Substitutions in a minibinder designed against an MmcQ/YjbR family protein

Target, an MmcQ/YjbR family DNA-binding protein from Lactobacillaceae: MTRADIISYCVNEYNAVVDHPFKHYPHYAAIRHPNGKWFALVLDVPADRLGRNGHEVLDVVDLKVDPELNAILQEQPGFLPGYHMNKTHWISAVLPDWNTVDQLADLIEGSFNATK

Starting minibinder, 93 residues: SRRVRENRTFNTVRTLMKMYLREKAREKGIRLSKEDFELAGDKLAFYAHYRLLEAMRRAGEPVSEEEPREAYEAFRRVVLPPEVLEKVREALR

Folding the sequences together gives this model.
């Protein structure tokens, strides 16, 4: 799964607005409510920064998740504690580990609703 | 059902049940609409939450008699069309 898949899904389902507000990280994308508050952040991160072998740059999406659910998910493959975010309230999904947006859709909805 | 839907543990179970059902349906090539996934996920979550609350009461936890009753009522109010129920059963088999 690619960042384009996540971005397209959020635009279509939530009328999301996407921008690149980080001058030093031009590929970081903020996915925002129409009111401007972001509910997902797409990052490009070297694999070794994610605790993986190699230096391949991997896309992750950061999502806001209730602490109880977050603790459960962080024990599962394809998830990591929120990169650059509060680790209790945010989770990172490593996009190459997932086949389709539908696998993450319920978490995306949760982040959208938690950030209104 | 509003009080049940506001419960943090219920919402965790609901999210996990929906994600699990989506994955199992995908593995078996079973197609459900977005609406059908929502209905099925809610129904499964209400029942699981009811079972959890009943188990907590048997263990002596301070859970009122009303809480499991409300969860069971919420479970019953979600009616799946027979075709959807069969697909859900097949996905989870």
């Amino acid at each position: 799964m690619t960042r384009a898949d996540i971005i397209s899904y959020c635009v279509n389902e939530y009328n999301a607005v996407v921008d690149h507000p980080f001058k030093h990280y031009p590929h970081y994308a903020a996915i925002r409510h129409p009111n401007g508050k972001w509910f997902a952040l797409v990052l490009d991160v070297p694999a070794d920064r994610l605790g993986r072998n190699g230096h391949e740059v991997l896309d992750v999406v950061d999502l806001k998740v209730d602490p109880e659910l977050n603790a459960i998910l962080q024990e599962q493959p394809g998830f990591l504690p929120g990169y650059h975010m509060n680790k209790t309230h945010w989770i990172s999904a490593v996009l190459p580990d997932w086949n389709t947006v539908d696998q993450l859709a319920d978490l995306i909805e949760g982040s959208f609703n938690a950030t209104k | 059902s509003r009080r049940v839907r506001e419960n943090r543990t219920f919402n965790t179970v609901r999210t996990l049940m929906k994600m699990y059902l989506r994955e199992k349906a995908r593995e078996k090539g079973i197609r459900l609409s977005k609406e059908d996934f929502e209905l099925a996920g809610d129904k499964l979550a209400f029942y699981a939450h009811y079972r959890l609350l009943e188990a907590m009461r048997r263990a002596g936890e301070p859970v009122s008699e009303e809480e499991p009753r409300e969860a069971y009522e919420a479970f019953r109010r979600v009616v799946l069309p027979p075709e959807v129920l069969e697909k859900v059963r097949e996905a989870l088999r």

The site was largely helical and paired hydrophobic side chains with acidic ones. The binder's first helix laid Thr12, Thr15 and Leu16 against target Leu69 and Met19 against target Leu107, while binder Lys18 and Arg22 formed salt bridges with target Asp106. All structures and binding effects described here were computed, not measured. Each design was compared with the parent sequence, the best one up to that point, and every substitution was made in the binder.

1. The first design had asparagine in place of Thr9, which grazed target Glu68, and phenylalanine in place of Glu38, which lay near the like charges of target Asp106 and Glu109. It was a poorer predicted binder and was dropped. No reliable pose emerged, so neither substitution could be singled out.

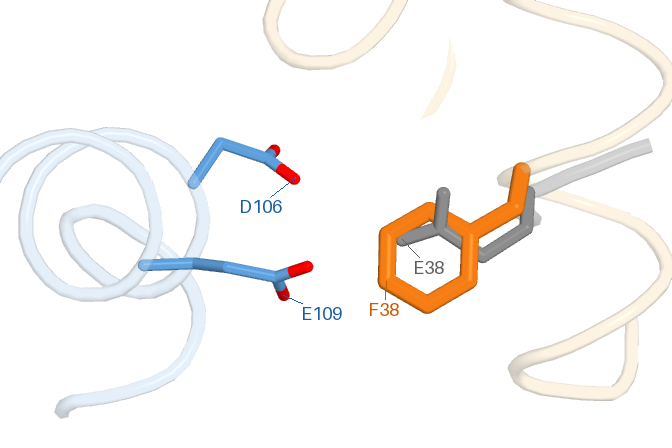
Phenylalanine in place of Glu38 near target Asp106 and Glu109, with the old side chain gray, the new one orange and target residues blue. Each close-up shows one of several predicted models, with close polar atoms joined by dashes; a bond that most other predictions lack is treated as absent in the text.

2. Glycine was put in place of Thr12, which rested on target Glu68 and Leu69, and asparagine in place of Lys34, which paired with target Glu13. The predicted effect was negative, and the binder's placement became uncertain. Lost packing, a helix loosened by glycine or the missing charge could each have contributed.

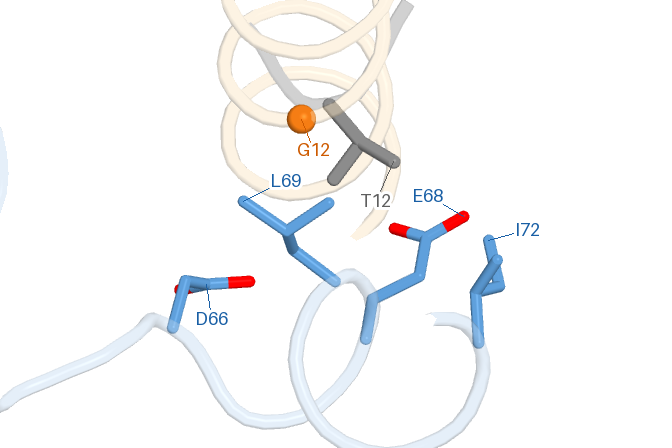
Glycine in place of Thr12, overlaid on the parent pose, with target Asp66, Glu68, Leu69 and Ile72.

3. This design had proline in place of Asn7, leucine in place of Ala25, asparagine in place of Arg26 and tyrosine in place of Phe37. Of the old residues, only Arg26 reached the target, brushing its Asn99 and Gln103. The predicted gain was large, and this became the parent sequence. In a shifted pose, Pro7 packed on target Ile72, Tyr37 lay against target Asp106 and hydrogen-bonded to it, and the backbone of binder Arg8 and Thr9 bonded to target Glu68. Asn26 grazed target Asp102, and Leu25 made no lasting contact. Proline may have stiffened the loop in a useful shape, but its effect was not isolated.

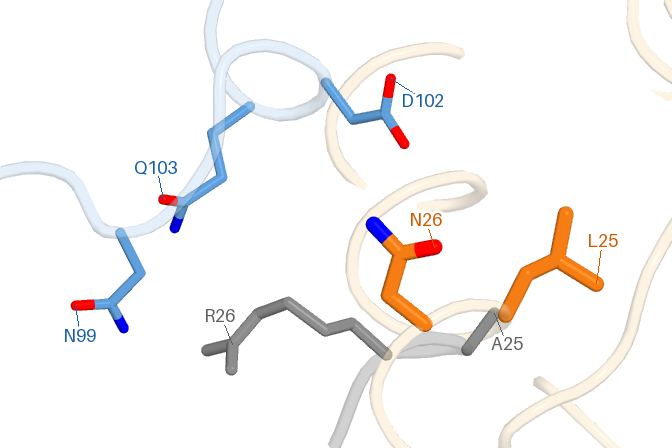
Asparagine in place of Arg26 and leucine in place of Ala25, with target Asn99, Asp102 and Gln103.

4. Valine went in place of Arg3, threonine in place of Val4, phenylalanine in place of Leu16 and glutamate in place of Lys34. Leu16 packed on target Leu69 and Ile72, whereas the others touched the target only lightly. The design scored far below the parent in predicted binding and had no dependable pose. A ring might have crowded the hydrophobic patch, or the added acid might have been repelled.

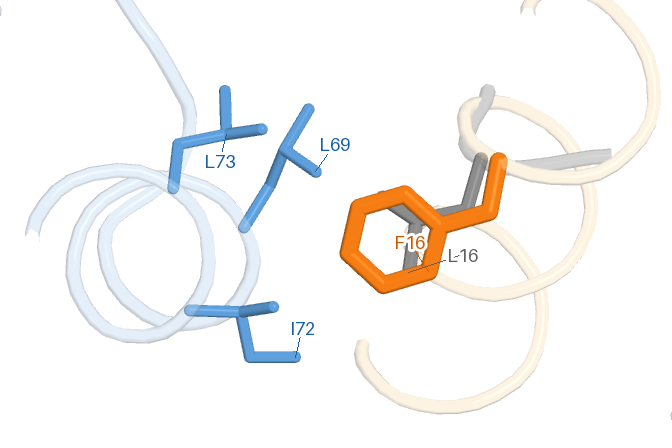
Phenylalanine in place of Leu16, overlaid on the parent pose, with target Leu69, Ile72 and Leu73.

5. Lysine was tried in place of Arg5, which lay against target Glu75 and formed a salt bridge with it. Predicted binding was essentially unchanged, and the parent was kept. Lys5 only skimmed target Ile72 and Glu75, suggesting that the bridge contributed little.

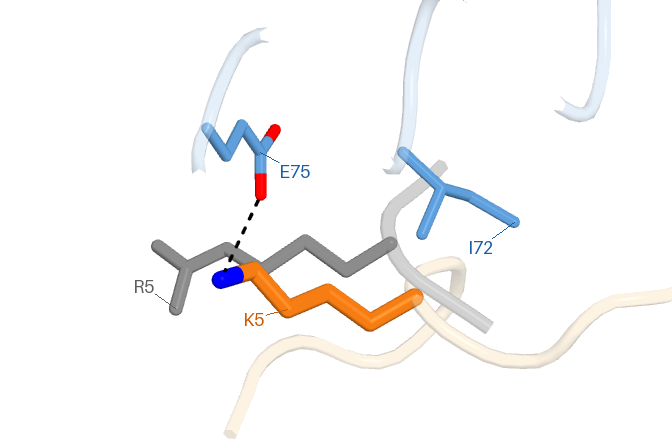
Lysine in place of Arg5, with target Ile72 and Glu75.

6. Glutamine was put in place of Lys18, which packed against target Asp106 and paired with its charge. A large predicted loss followed, and no convincing pose remained. Glutamine can donate hydrogen bonds but is shorter and neutral, so this lone substitution pointed to the salt bridge as a likely anchor.

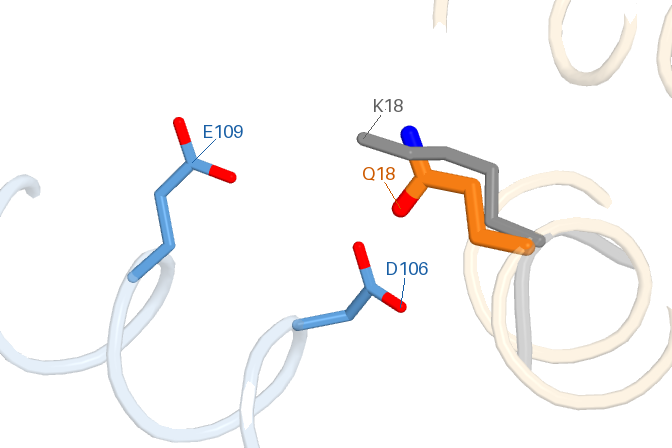
Glutamine in place of Lys18, overlaid on the parent pose, with target Asp106 and Glu109.

7. The next design combined tyrosine in place of Arg5, aspartate in place of Pro7, glutamine in place of Leu16 and serine in place of Arg31. Arg5 had paired with target Glu75, Pro7 and Leu16 had both packed on target Ile72, and Arg31 had no stable contact. This was a much poorer predicted binder, without a trustworthy pose. Putting polar groups at two hydrophobic contacts was a plausible cause, though not a separable one.

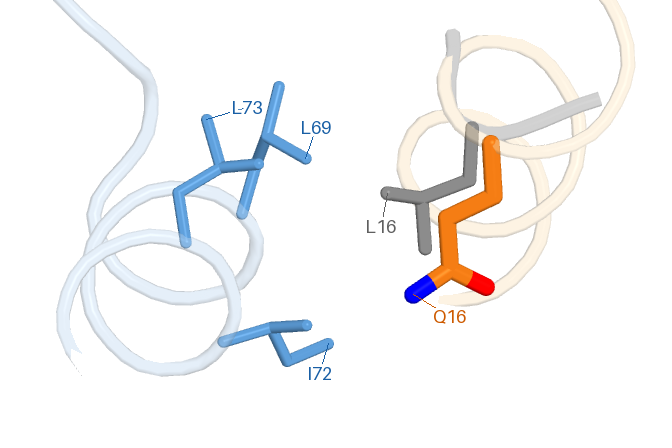
Glutamine in place of Leu16, overlaid on the parent pose, with target Leu69, Ile72 and Leu73.

8. Methionine was introduced in place of Tyr37, which packed on target Asp106 and hydrogen-bonded to it. The predicted effect was neutral, and tyrosine stayed. Met37 made no persistent contact, but binder Met19 and Arg22 now packed on that aspartate, Arg22 giving up its packing on target Asp102. The tyrosine's bond thus appeared dispensable, perhaps because other residues compensated.

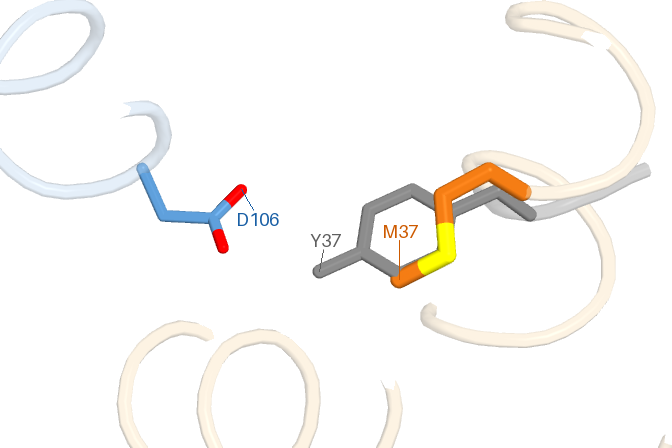
Methionine in place of Tyr37, with target Asp106.

9. Isoleucine in place of Thr12 was paired with phenylalanine in place of Tyr20. Thr12 hydrogen-bonded to target Glu68 and packed on it and target Leu69, while Tyr20 made no regular contact. Predicted binding fell sharply. Ile12 kept the packing but had no hydroxyl to donate, and the pose moved. Binder Arg8 gained a salt bridge with target Asp66, but the loop lost its backbone bonds to target Glu68 and its proline contact with target Ile72. The threonine hydroxyl may have held this region in register, although Phe20 could have shared responsibility.

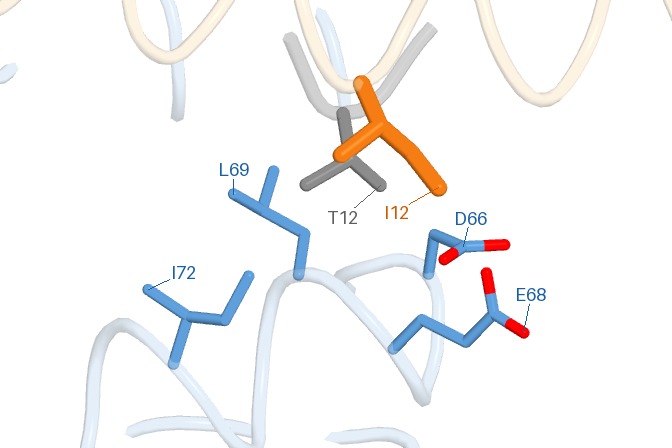
Isoleucine in place of Thr12, with target Asp66, Glu68, Leu69 and Ile72.

10. Aspartate went in place of Arg5, the partner of target Glu75, and phenylalanine in place of Glu38, near target Asp106 and Glu109. The result was a predicted loss. Asp5 only grazed target Ile72, and Phe38 packed on target Glu109. Since lysine had been tolerated at position 5 without the bridge, an acid near target Glu75, or the ring also present in design 1, seemed a likelier cause than the missing bridge itself.

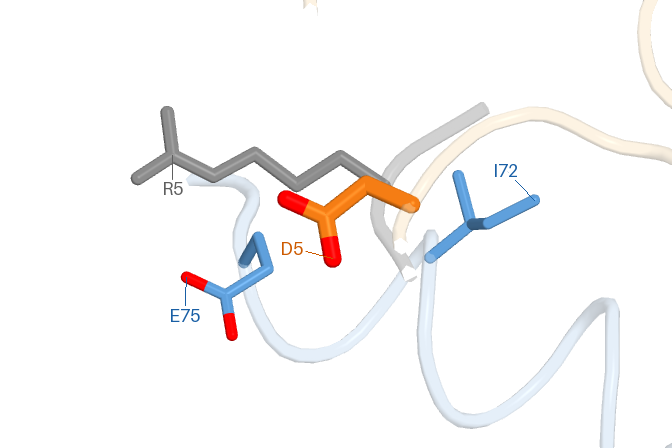
Aspartate in place of Arg5, with target Ile72 and Glu75.

11. Leucine was put in place of Glu6, which lightly touched target Glu68 and Ile72. The design was a better predicted binder and became the parent sequence. Leu6 touched the same residues just as lightly, so contacts did not explain the gain. Removing a negative charge near an acidic surface may have helped.

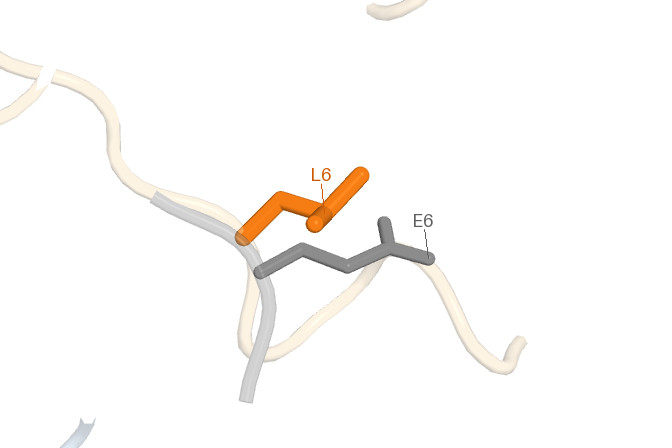
Leucine in place of Glu6, with no target residue near enough to be drawn.

12. Arginine in place of Glu38 came with leucine in place of Asp42. Glu38 still sat near target Asp106 and Glu109, and Asp42 had no lasting contact. The predicted effect was positive, and both were carried forward. Neither new residue engaged the target steadily. Relief of charge repulsion was a reasonable inference, though the pair was not separated, and removing Glu38 had not sufficed in the two designs with phenylalanine there.

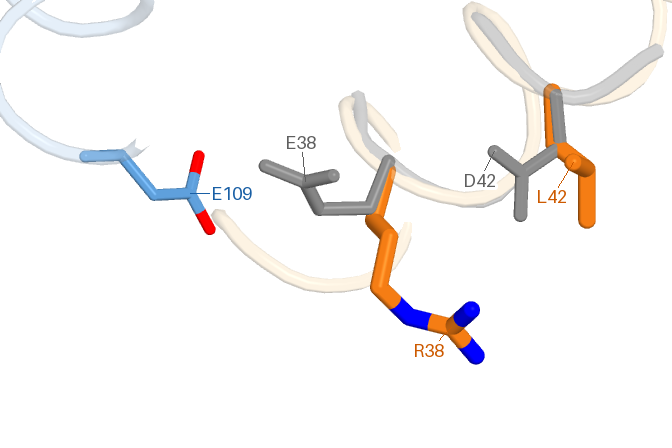
Arginine in place of Glu38 and leucine in place of Asp42, with target Glu109.

13. This design had glutamine in place of Arg5, alanine in place of Thr9, and tyrosine in place of both Leu16 and Arg22. Arg5 by now packed on target Ala71 and Ile72, Thr9 bonded to target Glu68, Leu16 covered target Leu69 and Ile72, and Arg22 engaged target Asp102 and Asp106. It scored far below the parent in predicted binding and could not be placed reliably. With so many contacts altered, the cause remained open.

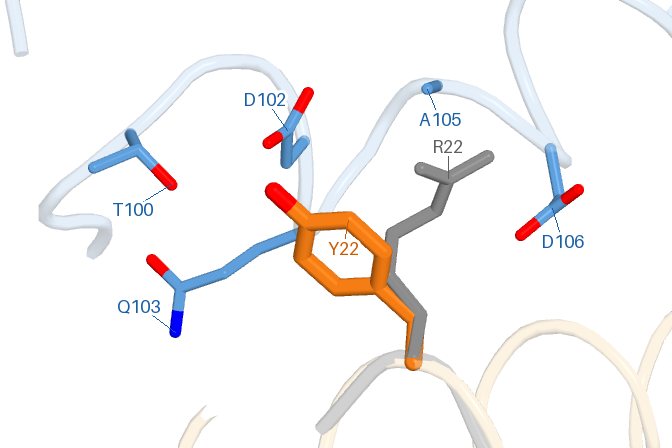
Tyrosine in place of Arg22, overlaid on the parent pose, with target Thr100, Asp102, Gln103 and Asp106.

14. Histidine was put in place of Arg3, which had no steady contact, and lysine in place of Arg22, which bonded to the backbone of target Asp102 and paired with target Asp106. The design scored level with the parent in predicted binding and was not adopted. Lys22 kept the backbone bond and bridged both aspartates, although binder Met19 lost its packing on target Asp106. Either long, positive side chain apparently served.

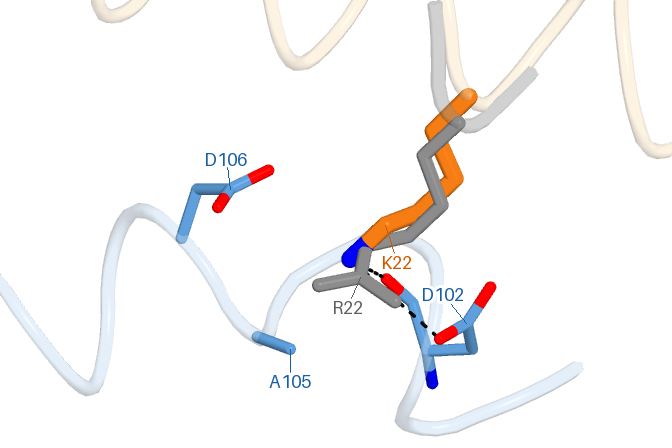
Lysine in place of Arg22, with target Asp102, Ala105 and Asp106.

15. Lysine was again tried in place of Arg5, now resting on target Ala71 and Ile72. There was no appreciable predicted gain or loss, and arginine remained. Lys5 made only glancing contact with both, so this packing seemed to matter little.

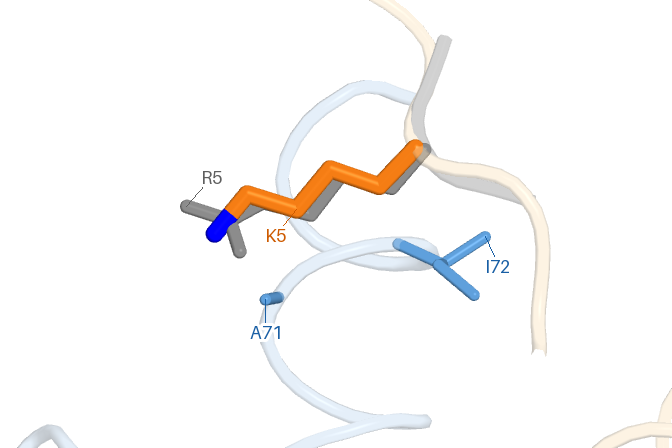
Lysine in place of Arg5, with target Ala71 and Ile72.

16. Glutamate went in place of Arg31, a loop residue with no stable target contact. A predicted gain made this the parent sequence. Glu31 also stayed clear of the target, but binder Met19 moved its packing from target Asp106 to Phe79, Arg22 switched its salt bridge from target Asp106 to Asp102, and Asn26 hydrogen-bonded to target Asp102. Binder Lys18 lost a bridge to target Glu109. The benefit was presumably indirect, perhaps through the seating of the first helix.

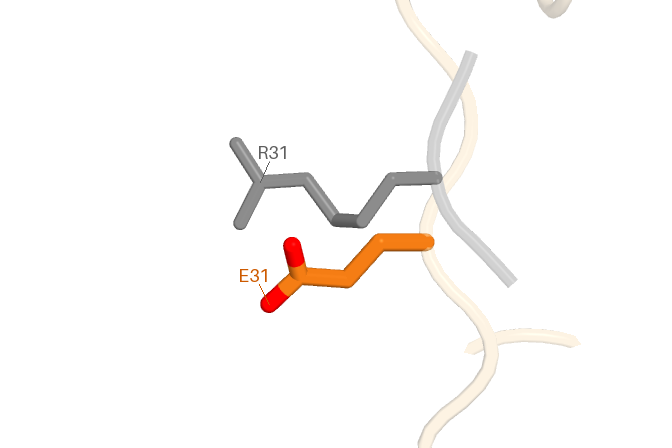
Glutamate in place of Arg31, with no target residue close enough to be shown.

17. Tryptophan was put in place of Arg22, which packed on target Asp102 and paired with its charge. The predicted effect was strongly negative. Trp22 packed on target Asp102 and Gln103, and binder Glu23 bonded to the latter, but the salt bridge vanished, as did the contacts of binder Met19 with target Phe79 and binder Asn26 with target Asp102. Given the tolerance of lysine, this position probably needed positive charge, a slender shape or both.

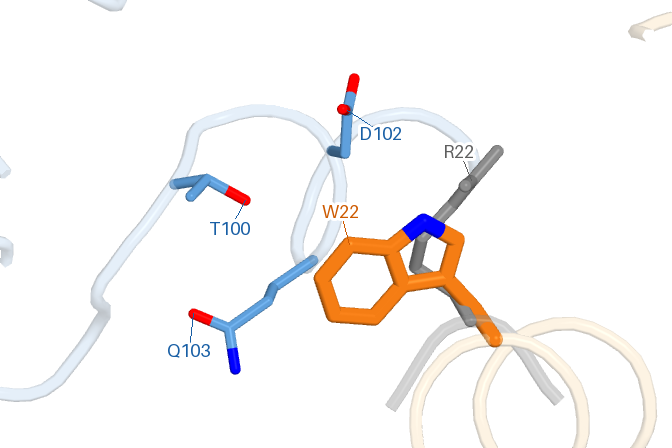
Tryptophan in place of Arg22, with target Thr100, Asp102 and Gln103.

18. Isoleucine went in place of Thr12, arginine in place of Glu31, phenylalanine in place of Tyr37 and leucine in place of Lys43. Thr12 and Tyr37 had hydrogen-bonded to target Glu68 and Asp106, respectively, and the other two had no steady contact. The predicted loss was large. Both bonds disappeared, although Ile12 packed on target Asp66, Glu68 and Leu69 and binder Arg22 regained target Asp106. Binder Arg5 lost its packing, and Arg8 its backbone bond to target Glu68. The loop's disturbance echoed design 9 and suggested Ile12, but undoing Glu31 probably contributed too.

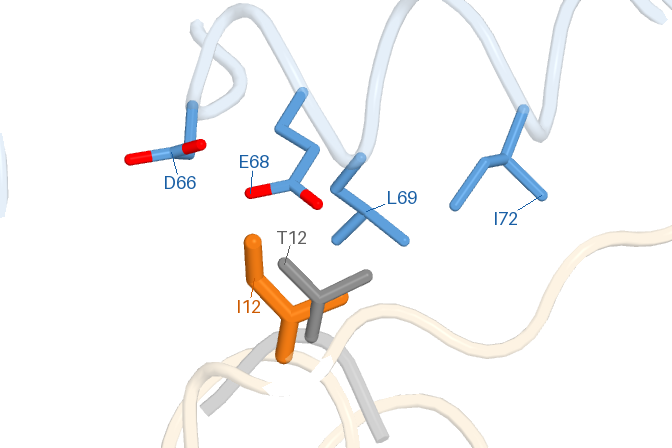
Isoleucine in place of Thr12, with target Asp66, Glu68, Leu69 and Ile72.

Design 16 was the best overall, a far better predicted binder than the start, with a confidently modelled interface. It carried Leu6, Pro7, Leu25, Asn26, Glu31, Tyr37, Arg38 and Leu42.

Final sequence: SRRVRLPRTFNTVRTLMKMYLREKLNEKGIELSKEDYRLAGLKLAFYAHYRLLEAMRRAGEPVSEEEPREAYEAFRRVVLPPEVLEKVREALR

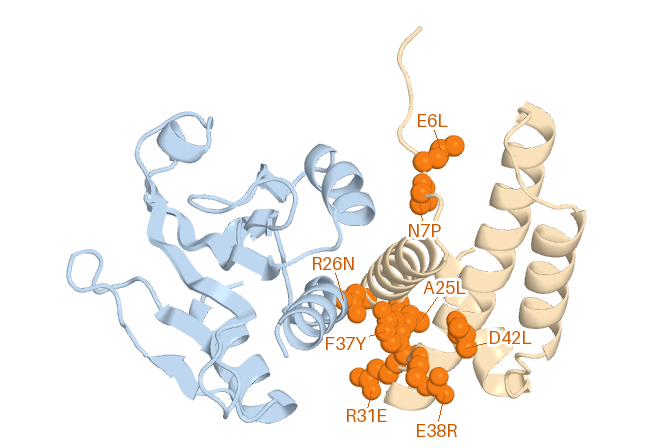
The final complex, with the target pale blue, the binder pale orange and side chains that differ from the start as orange spheres.

The predictions favored a binder that covered the target's hydrophobic patches and complemented the acids around them. The clearest needs were lysine at binder position 18, facing target Asp106, and arginine or lysine at 22, facing target Asp102 and Asp106. Binder Pro7, Thr15 and Leu16 covered target Leu69 and Ile72, and Met19 covered target Phe79 and Leu107. Threonine at 12, together with the loop at 8 and 9, supplied hydrogen bonds to target Glu68. Binder Asn26, Lys34 and Tyr37 added peripheral polar contacts, while positions 5 and 37 tolerated lysine and methionine, respectively.

The predictions disfavored glutamine at 18 and tryptophan at 22. Replacing Thr12 or Leu16, or putting phenylalanine at 38, always accompanied a predicted loss, though only in combination with other substitutions. Acidic residues seemed best kept away from the target's own acids, as at positions 6 and 38, but glutamate was favored at 31, outside the interface.